Substitutions in a minibinder against hydrogenase maturation peptidase HycI

The binder covered a surface of helices and adjoining loops on HycI from Methanobacteriales, where exposed hydrophobic side chains lay among polar and charged ones. It was 94 residues long and met this surface mainly through its first two helices. All structures and binding effects here were computed rather than measured, and may be mistaken.

Target sequence: MLKKKLDDFLTDCRRLLVLTVGNELRGDDGLGPYLASLLREPLTGMGHVLIDAGTVPENFTGSIRKEKPSHILIVDAVQMEAEPGTSGFIERERISEYSISTHAMPISFLVKYLEEQGDYRIALIGIQPENLEFGRGLSPRVEGAVHELASLILKALES

Starting binder, the first lead: NEEEEEEELELRLDLLDQLEQALSSMKFLEDYVGSSNDFEFAERLMEHVKARLKEIKRLVEEVGDEEFRKEYEEYEERAEKIEKRIRRLKRERR

Computed backbone of the complex, before any changes:
């Protein structure tokens, strides 16, 4: 269950950094930027950090290091062979090099680099996209999943 | 016509995305090789950079814009410098 895995991941969280990845011009690949728009204010108000990295998350490793988070949660569109809008929690040990089938640097390369830079607990939440076509907004199921994820993250941080 | 103009705009935006991603990856790799001895990781990332540059080349040829072609050529030269630096450092630090 996503809620339980997120709660377990956030154990002893002193400072969460949410790193969203995605391309607003490519349909459901805009889910990360959309999540960022929902979380920026409430996360900042709780003393946590949001970085909307777009398609170049490797440009933000210095910013991440300066924020000194205890936990890093990466959110991206992930092909998981699931129904659109399905969310999956991917623990560090299961992040794979093949996650680079998208437009961005492999998340596994970024995670390896971050681990060399600091003692971070790192995980990935993927949301299954429905449509990645140029010029489309978020599909209804993916948009709904983003709102649910935002709520779960904020609730988990309040406990 | 409007359909052809929209298709060309999409193509140009895709090319800009690819250029930004290539530049970002090259800057990351340049910094990484200056501070790390994990040359197998650097070589794997170099292969991703080269694959992206092949796609950029294809898009540049399709767009046919001289400014994009010049930018691609600069990126290609930068990538070659990074690759030579990786080989040199690998020999010196092995």
């Amino acid at each position: 269950m996503l809620k339980k895995k997120l709660d377990d991941f956030l154990t002893d969280c002193r400072r969460l950094l949410v790193l969203t990845v995605g391309n607003e011009l490519r349909g459901d690949d805009g889910l990360g930027p959309y999540l960022a728009s929902l979380l920026r204010e409430p996360l900042t108000g709780m003393g946590h950090v949001l970085i909307d990295a777009g398609t170049v998350p490797e440009n933000f490793t210095g910013s991440i290091r300066k924020e000194k988070p205890s936990h890093i949660l990466i959110v991206d569109a992930v092909q998981m062979e699931a129904e659109p809008g399905t969310s999956g929690f991917i623990e560090r040990e299961r992040i794979s090099e093949y996650s680079i089938s998208t437009h961005a640097m492999p998340i596994s390369f970024l995670v390896k680099y971050l681990e060399e830079q600091g003692d971070y607990r790192i995980a990935l939440i993927g949301i299954q996209p429905e449509n990645l076509e140029f010029g489309r907004g978020l599909s209804p199921r993916v948009e709904g999943a983003v709102h649910e994820l935002a709520s779960l993250i904020l609730k988990a941080l309040e406990s | 016509n409007e359909e052809e103009e929209e298709e060309e705009l999409e193509l140009r935006l895709d090319l800009l995305d690819q250029l930004e991603q290539a530049l970002s990856s090259m800057k990351f790799l340049e910094d990484y090789v200056g501070s790390s001895n994990d040359f197998e990781f650097a070589e794997r990332l170099m292969e991703h950079v080269k694959a992206r540059l092949k796609e950029i080349k294809r898009l540049v040829e399709e767009v046919g814009d001289e400014e994009f072609r010049k930018e691609y050529e600069e990126y290609e030269e930068r990538a070659e410098k990074i690759e030579k630096r990786i080989r040199r450092l690998k020999r010196e630090r092995r």

1. For Leu45Phe/His48Asp, predicted binding to the target was lower, and the starting design was kept. On helix 2, Phe45 retained leucine's contacts with target Met105 and Phe109 and added Pro106. Asp48 still met target Pro106 but lost histidine's contact with Phe109. A carboxylate probably suited this hydrophobic patch poorly, although neither substitution was tested alone.

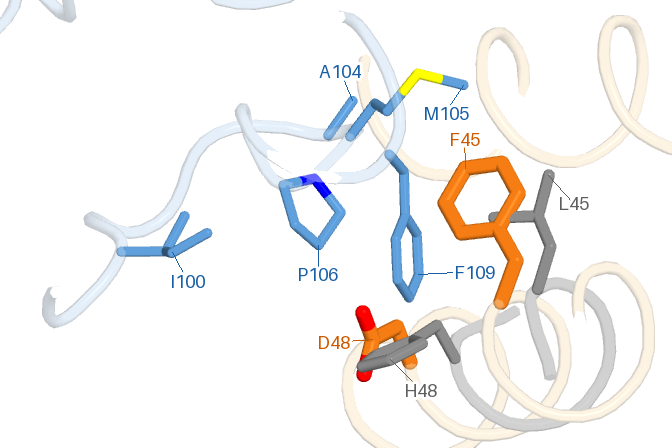
Leu45Phe/His48Asp near target Met105, Pro106 and Phe109, with old side chains gray, new ones orange and target residues blue. Dashes in these pictures mark polar contacts in a single prediction; some don't hold up in repeat predictions, and the text doesn't count them.

2. After Glu10Leu/Asp14Trp, modelled binding was worse than that of the current lead, so the pair was dropped. Both helix 1 acids had formed salt bridges with target Arg26. Their replacements lay against target Phe134, and the tryptophan also against Arg26, but this packing apparently did not repay the lost charge pairing.

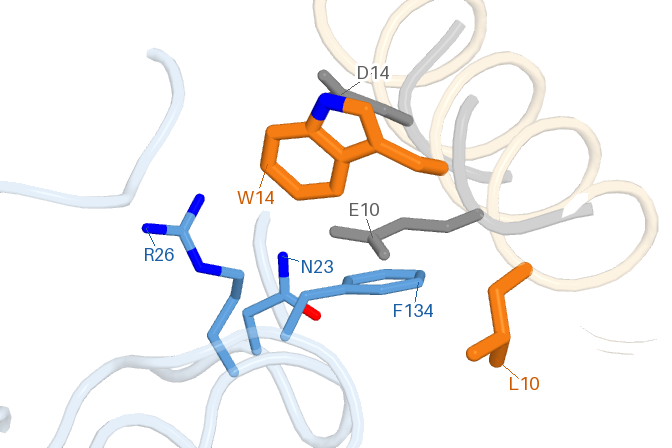
Glu10Leu/Asp14Trp with target Asn23, Arg26 and Phe134.

3. For predicted binding, Tyr32Arg/Leu45Phe was very harmful and was discarded. Arg32 on helix 1 stayed against target Tyr113 and formed hydrogen bonds to it and Thr61, while Phe45 again reached target Pro106. Binder Glu10 lost its salt bridge. The new bonds may have been a poor exchange for an aromatic ring, though Phe45 could share the blame.

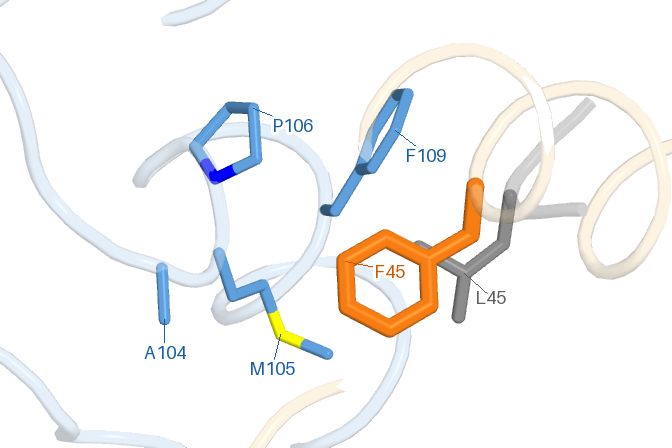
Leu45Phe with target Ala104, Met105, Pro106 and Phe109.

4. Asp38Glu was annotated as reducing predicted affinity and was not kept. In the loop between the binder's interface helices, the longer acid lost the salt bridge to target Lys112 yet remained near target Glu116. It probably kept a repulsion while giving up the compensating attraction.

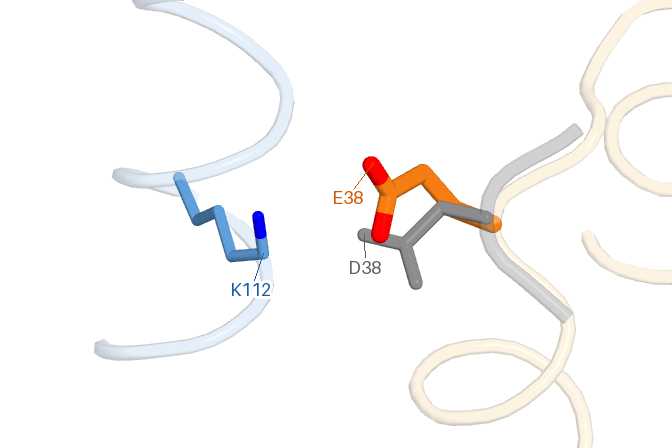
Asp38Glu with target Lys112.

5. For Ser35Phe, computed binding was higher, and this design became the current lead. The serine, late in helix 1, had made no lasting contact, whereas phenylalanine rested against target Tyr113 and Gln117. Binder Phe28 also gained target Thr61 and Leu110, although binder Ser25 lost its hydrogen bond to target Glu58. The ring plausibly helped by extending an aromatic cluster around Tyr113.

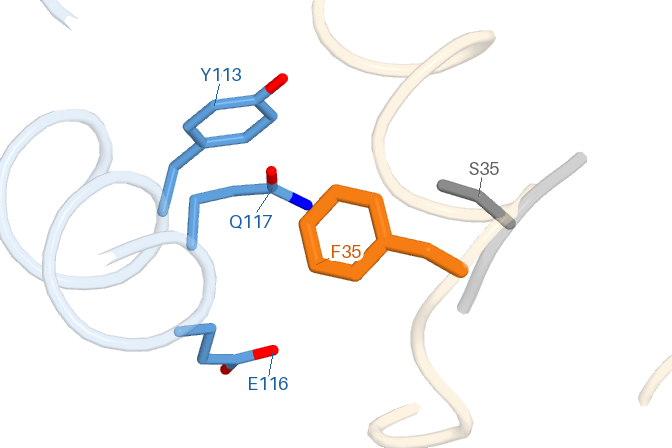
Ser35Phe with target Tyr113, Glu116 and Gln117.

6. After Ser24Ala/His48Phe, predicted binding was better than that of the current lead, and both were carried forward with Phe35. Ala24 on helix 1 gave up hydrogen bonds to target Glu58 and Asn59 but still touched Val56 and Glu58. His48 had only grazed target Ala104, Pro106 and Phe109; phenylalanine packed against these and Met105. Fuller hydrophobic cover was a likely cause, but the two substitutions were not separated.

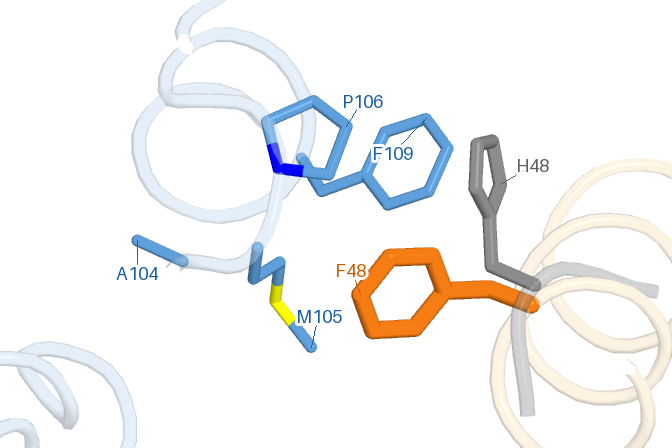
His48Phe with target Ala104, Met105, Pro106 and Phe109.

7. For modelled binding, Gln21Lys/Phe48Asp was severely harmful and was rejected. On helix 1, Lys21 gained a hydrogen bond to the backbone of target His103 but lost glutamine's bond to Thr55 and its packing against Thr55 and Val56. Asp48 kept only a faint contact with target Phe109. Either loss could have mattered.

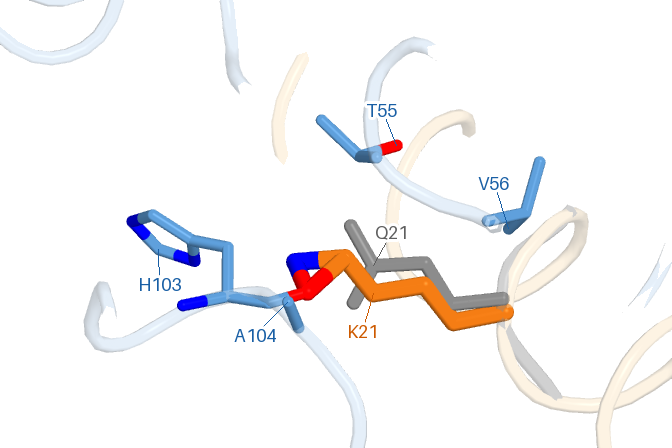
Gln21Lys with target Thr55, Val56, His103 and Ala104.

8. Ala24Leu/Phe35Thr was annotated as sharply reducing predicted affinity and was dropped. The complex could not be modelled reliably, so no new contacts could be read. Leucine may have crowded the place where alanine met target Val56 and Glu58, and threonine lacked the ring that had covered target Tyr113 and Gln117.

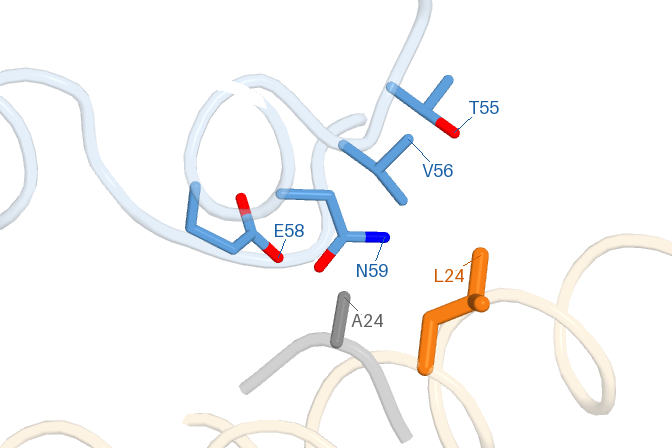
Ala24Leu with target Thr55, Val56, Glu58 and Asn59.

9. For Gln18Met, expected binding held steady, and the current lead stood. Neither side chain made a persistent target contact from this helix 1 position, so the added hydrophobicity presumably had nothing to cover.

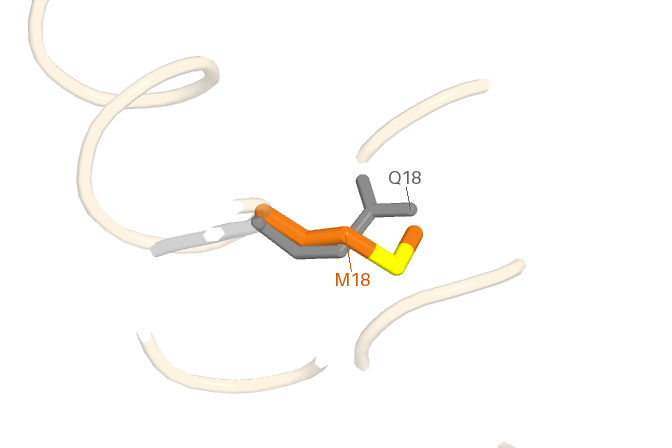
Gln18Met, with no target residue near enough to draw.

10. After Leu13Met, computed binding was on par with that of the current lead, which was retained. Both side chains reached from helix 1 to target Phe134, suggesting that one hydrophobic residue could stand in for another. A salt bridge gained between binder Asp14 and target Arg26 brought no evident benefit.

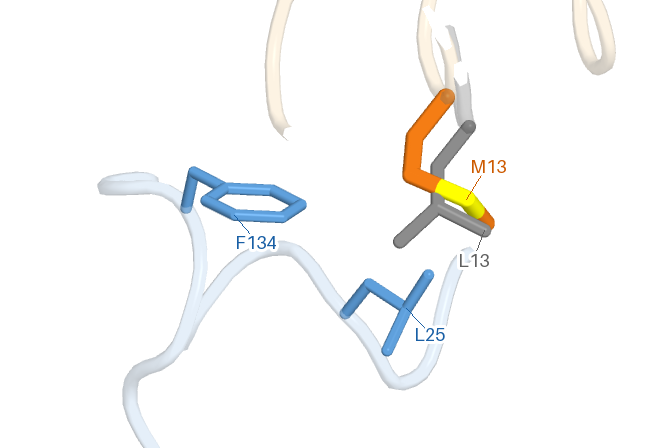
Leu13Met with target Leu25 and Phe134.

11. For predicted binding, Ser25Ala/Leu45Val was inconsequential and was not adopted. Binder position 25 only brushed target Glu58 and Met105 either way, and valine preserved leucine's contact with target Phe109. Binder Phe48 traded target Phe109 for His103, so the small changes may have balanced.

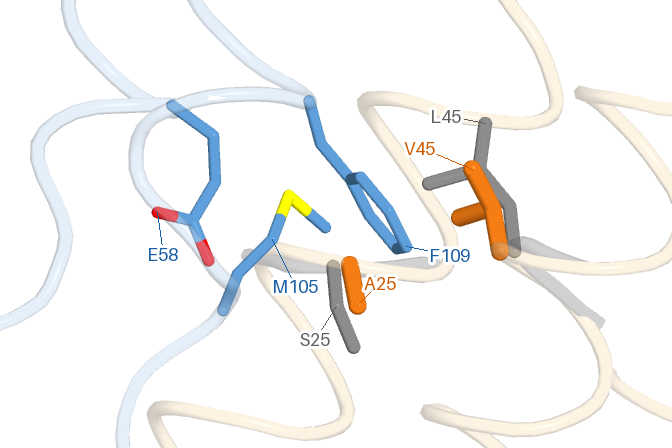
Ser25Ala/Leu45Val with target Glu58, Met105 and Phe109.

12. Tyr32Asn was annotated as greatly reducing modelled affinity, and tyrosine stayed. Asparagine still touched target Tyr113 but lost the packing and hydrogen bond with Glu116. Binder Phe28 also lost target Thr61 and Leu110. The large ring seemed both to supply reach and to support neighbouring contacts.

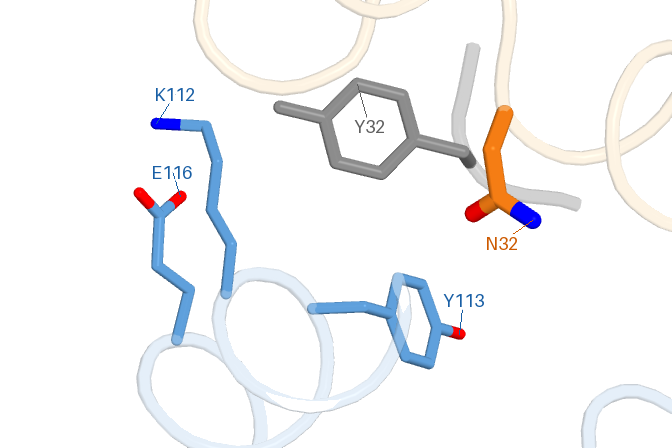
Tyr32Asn with target Lys112, Tyr113 and Glu116.

13. For Gln18Met/Glu55Asp, predicted binding was about level, and neither was kept. Met18 just skimmed target His103, and position 55 on helix 2 had no stable contact with either acid. Binder Arg52 gained a salt bridge to target Glu58 and a hydrogen bond to the His103 backbone; the contacts did not explain why no gain followed.

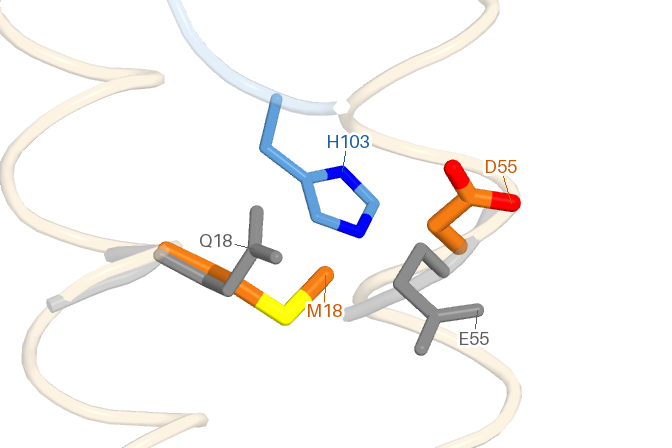
Gln18Met/Glu55Asp with target His103.

14. After Phe28Lys/Arg44Ile, computed binding was far worse than that of the current lead, and the pair was discarded. Lys28 on helix 1 formed hydrogen bonds to target Thr61 and the Glu58 backbone but lost the ring's contacts with Met105 and Leu110. Ile44 on helix 2 met target Phe109 more fully than arginine had. Placing a charge in the hydrophobic centre was the likelier cause, though it was not isolated.

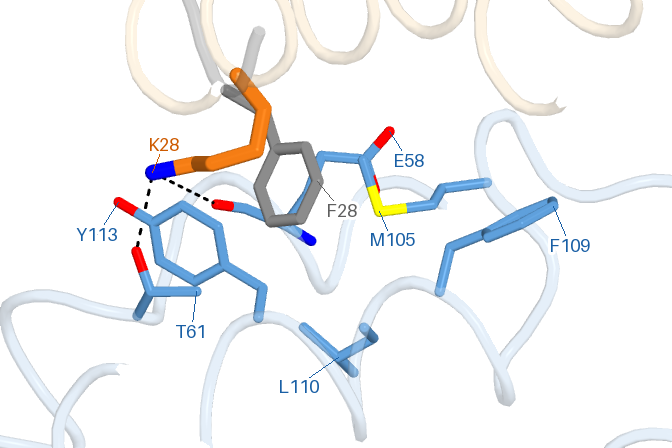
Phe28Lys with target Glu58, Thr61, Met105, Leu110 and Tyr113.

15. For expected binding, Glu20Asp made little difference and was left out. The shorter acid on helix 1 nearly lost glutamate's contact with target Val56, which suggested that this contact contributed little.

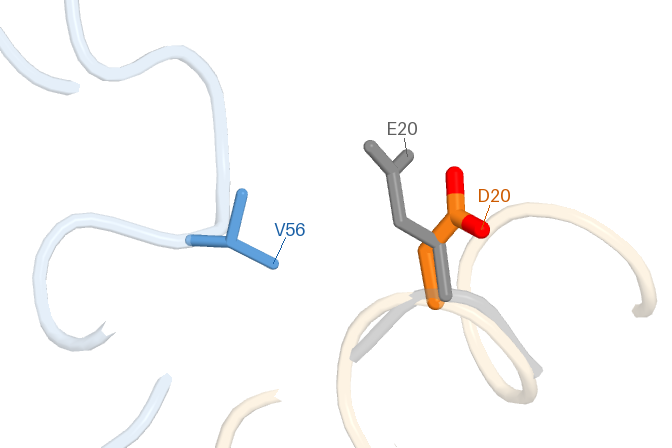
Glu20Asp with target Val56.

16. Leu13Phe was annotated as neutral for predicted affinity and was not carried forward. The ring kept target Phe134 and also reached Leu25. As with methionine, this edge position seemed to tolerate a different hydrophobic shape without rewarding it.

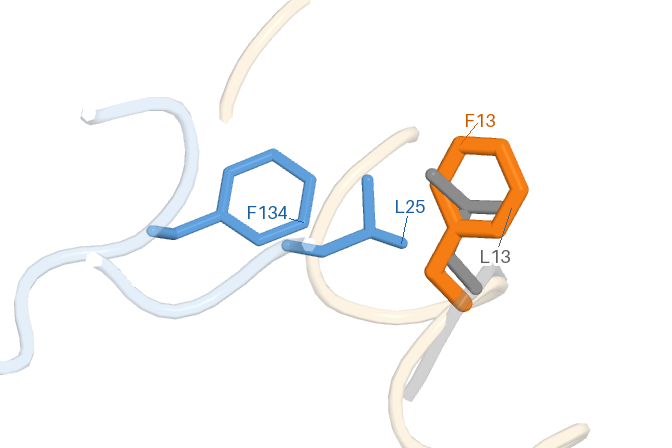
Leu13Phe with target Leu25 and Phe134.

17. For Ala24Met, modelled binding was lower, and alanine remained. Methionine added target Asn59 to the contacts with Val56 and Glu58, while binder Glu20 lost Val56. Bulk here probably disturbed the close fit of helix 1, consistent with the trial containing Leu24.

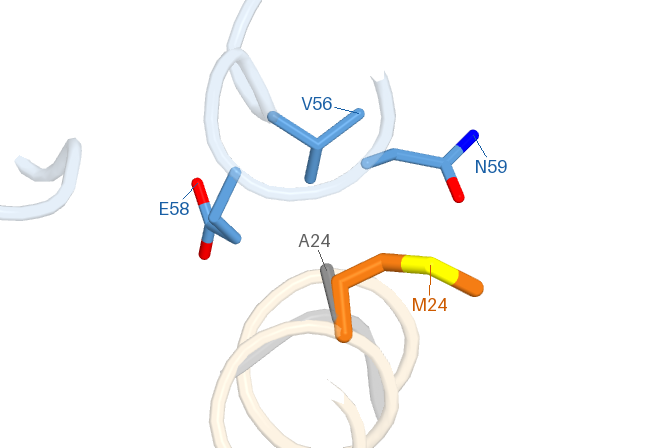
Ala24Met with target Val56, Glu58 and Asn59.

The best design came from trial 6 and carried Ser24Ala/Ser35Phe/His48Phe. Its interface was modelled with confidence, and its predicted binding was far better than that of the start.

Final sequence: NEEEEEEELELRLDLLDQLEQALASMKFLEDYVGFSNDFEFAERLMEFVKARLKEIKRLVEEVGDEEFRKEYEEYEERAEKIEKRIRRLKRERR

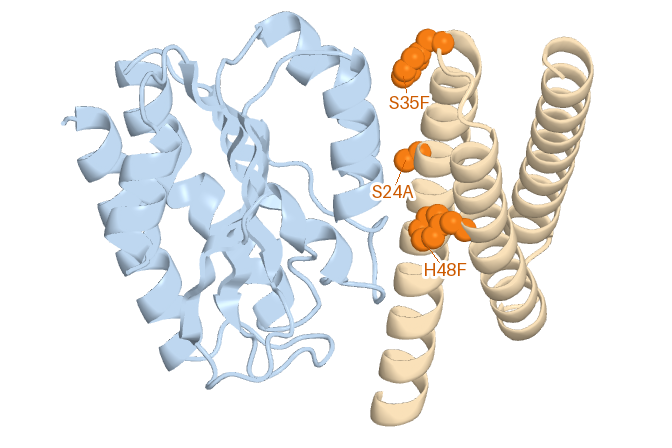
The final complex, with the target pale blue, the binder pale orange and the side chains of Ser24Ala/Ser35Phe/His48Phe as orange spheres.

The predictions favored an aromatic centre on the binder: Phe28, Tyr32 and Phe35 around target Tyr113, and Phe48 over target Ala104, Met105, Pro106 and Phe109. They also favored a small residue at binder position 24, opposite target Val56 and Glu58. Of the retained substitutions, only Ser35Phe was tested alone. Around this centre, the preferred design kept polar pairings from binder Glu10 to target Arg26, binder Gln21 to target Thr55, and binder Asp38 to target Lys112.

Binder positions 13, 18, 20, 25 and 55 tolerated the changes tried, and position 45 tolerated valine. The predictions argued against bulk at 24, a short polar residue at 32 and a longer acid at 38. On the less direct evidence of paired substitutions, they also disfavored charges at 28, 32 or 48, lysine at 21, phenylalanine at 45, and hydrophobic replacements for the acids facing target Arg26.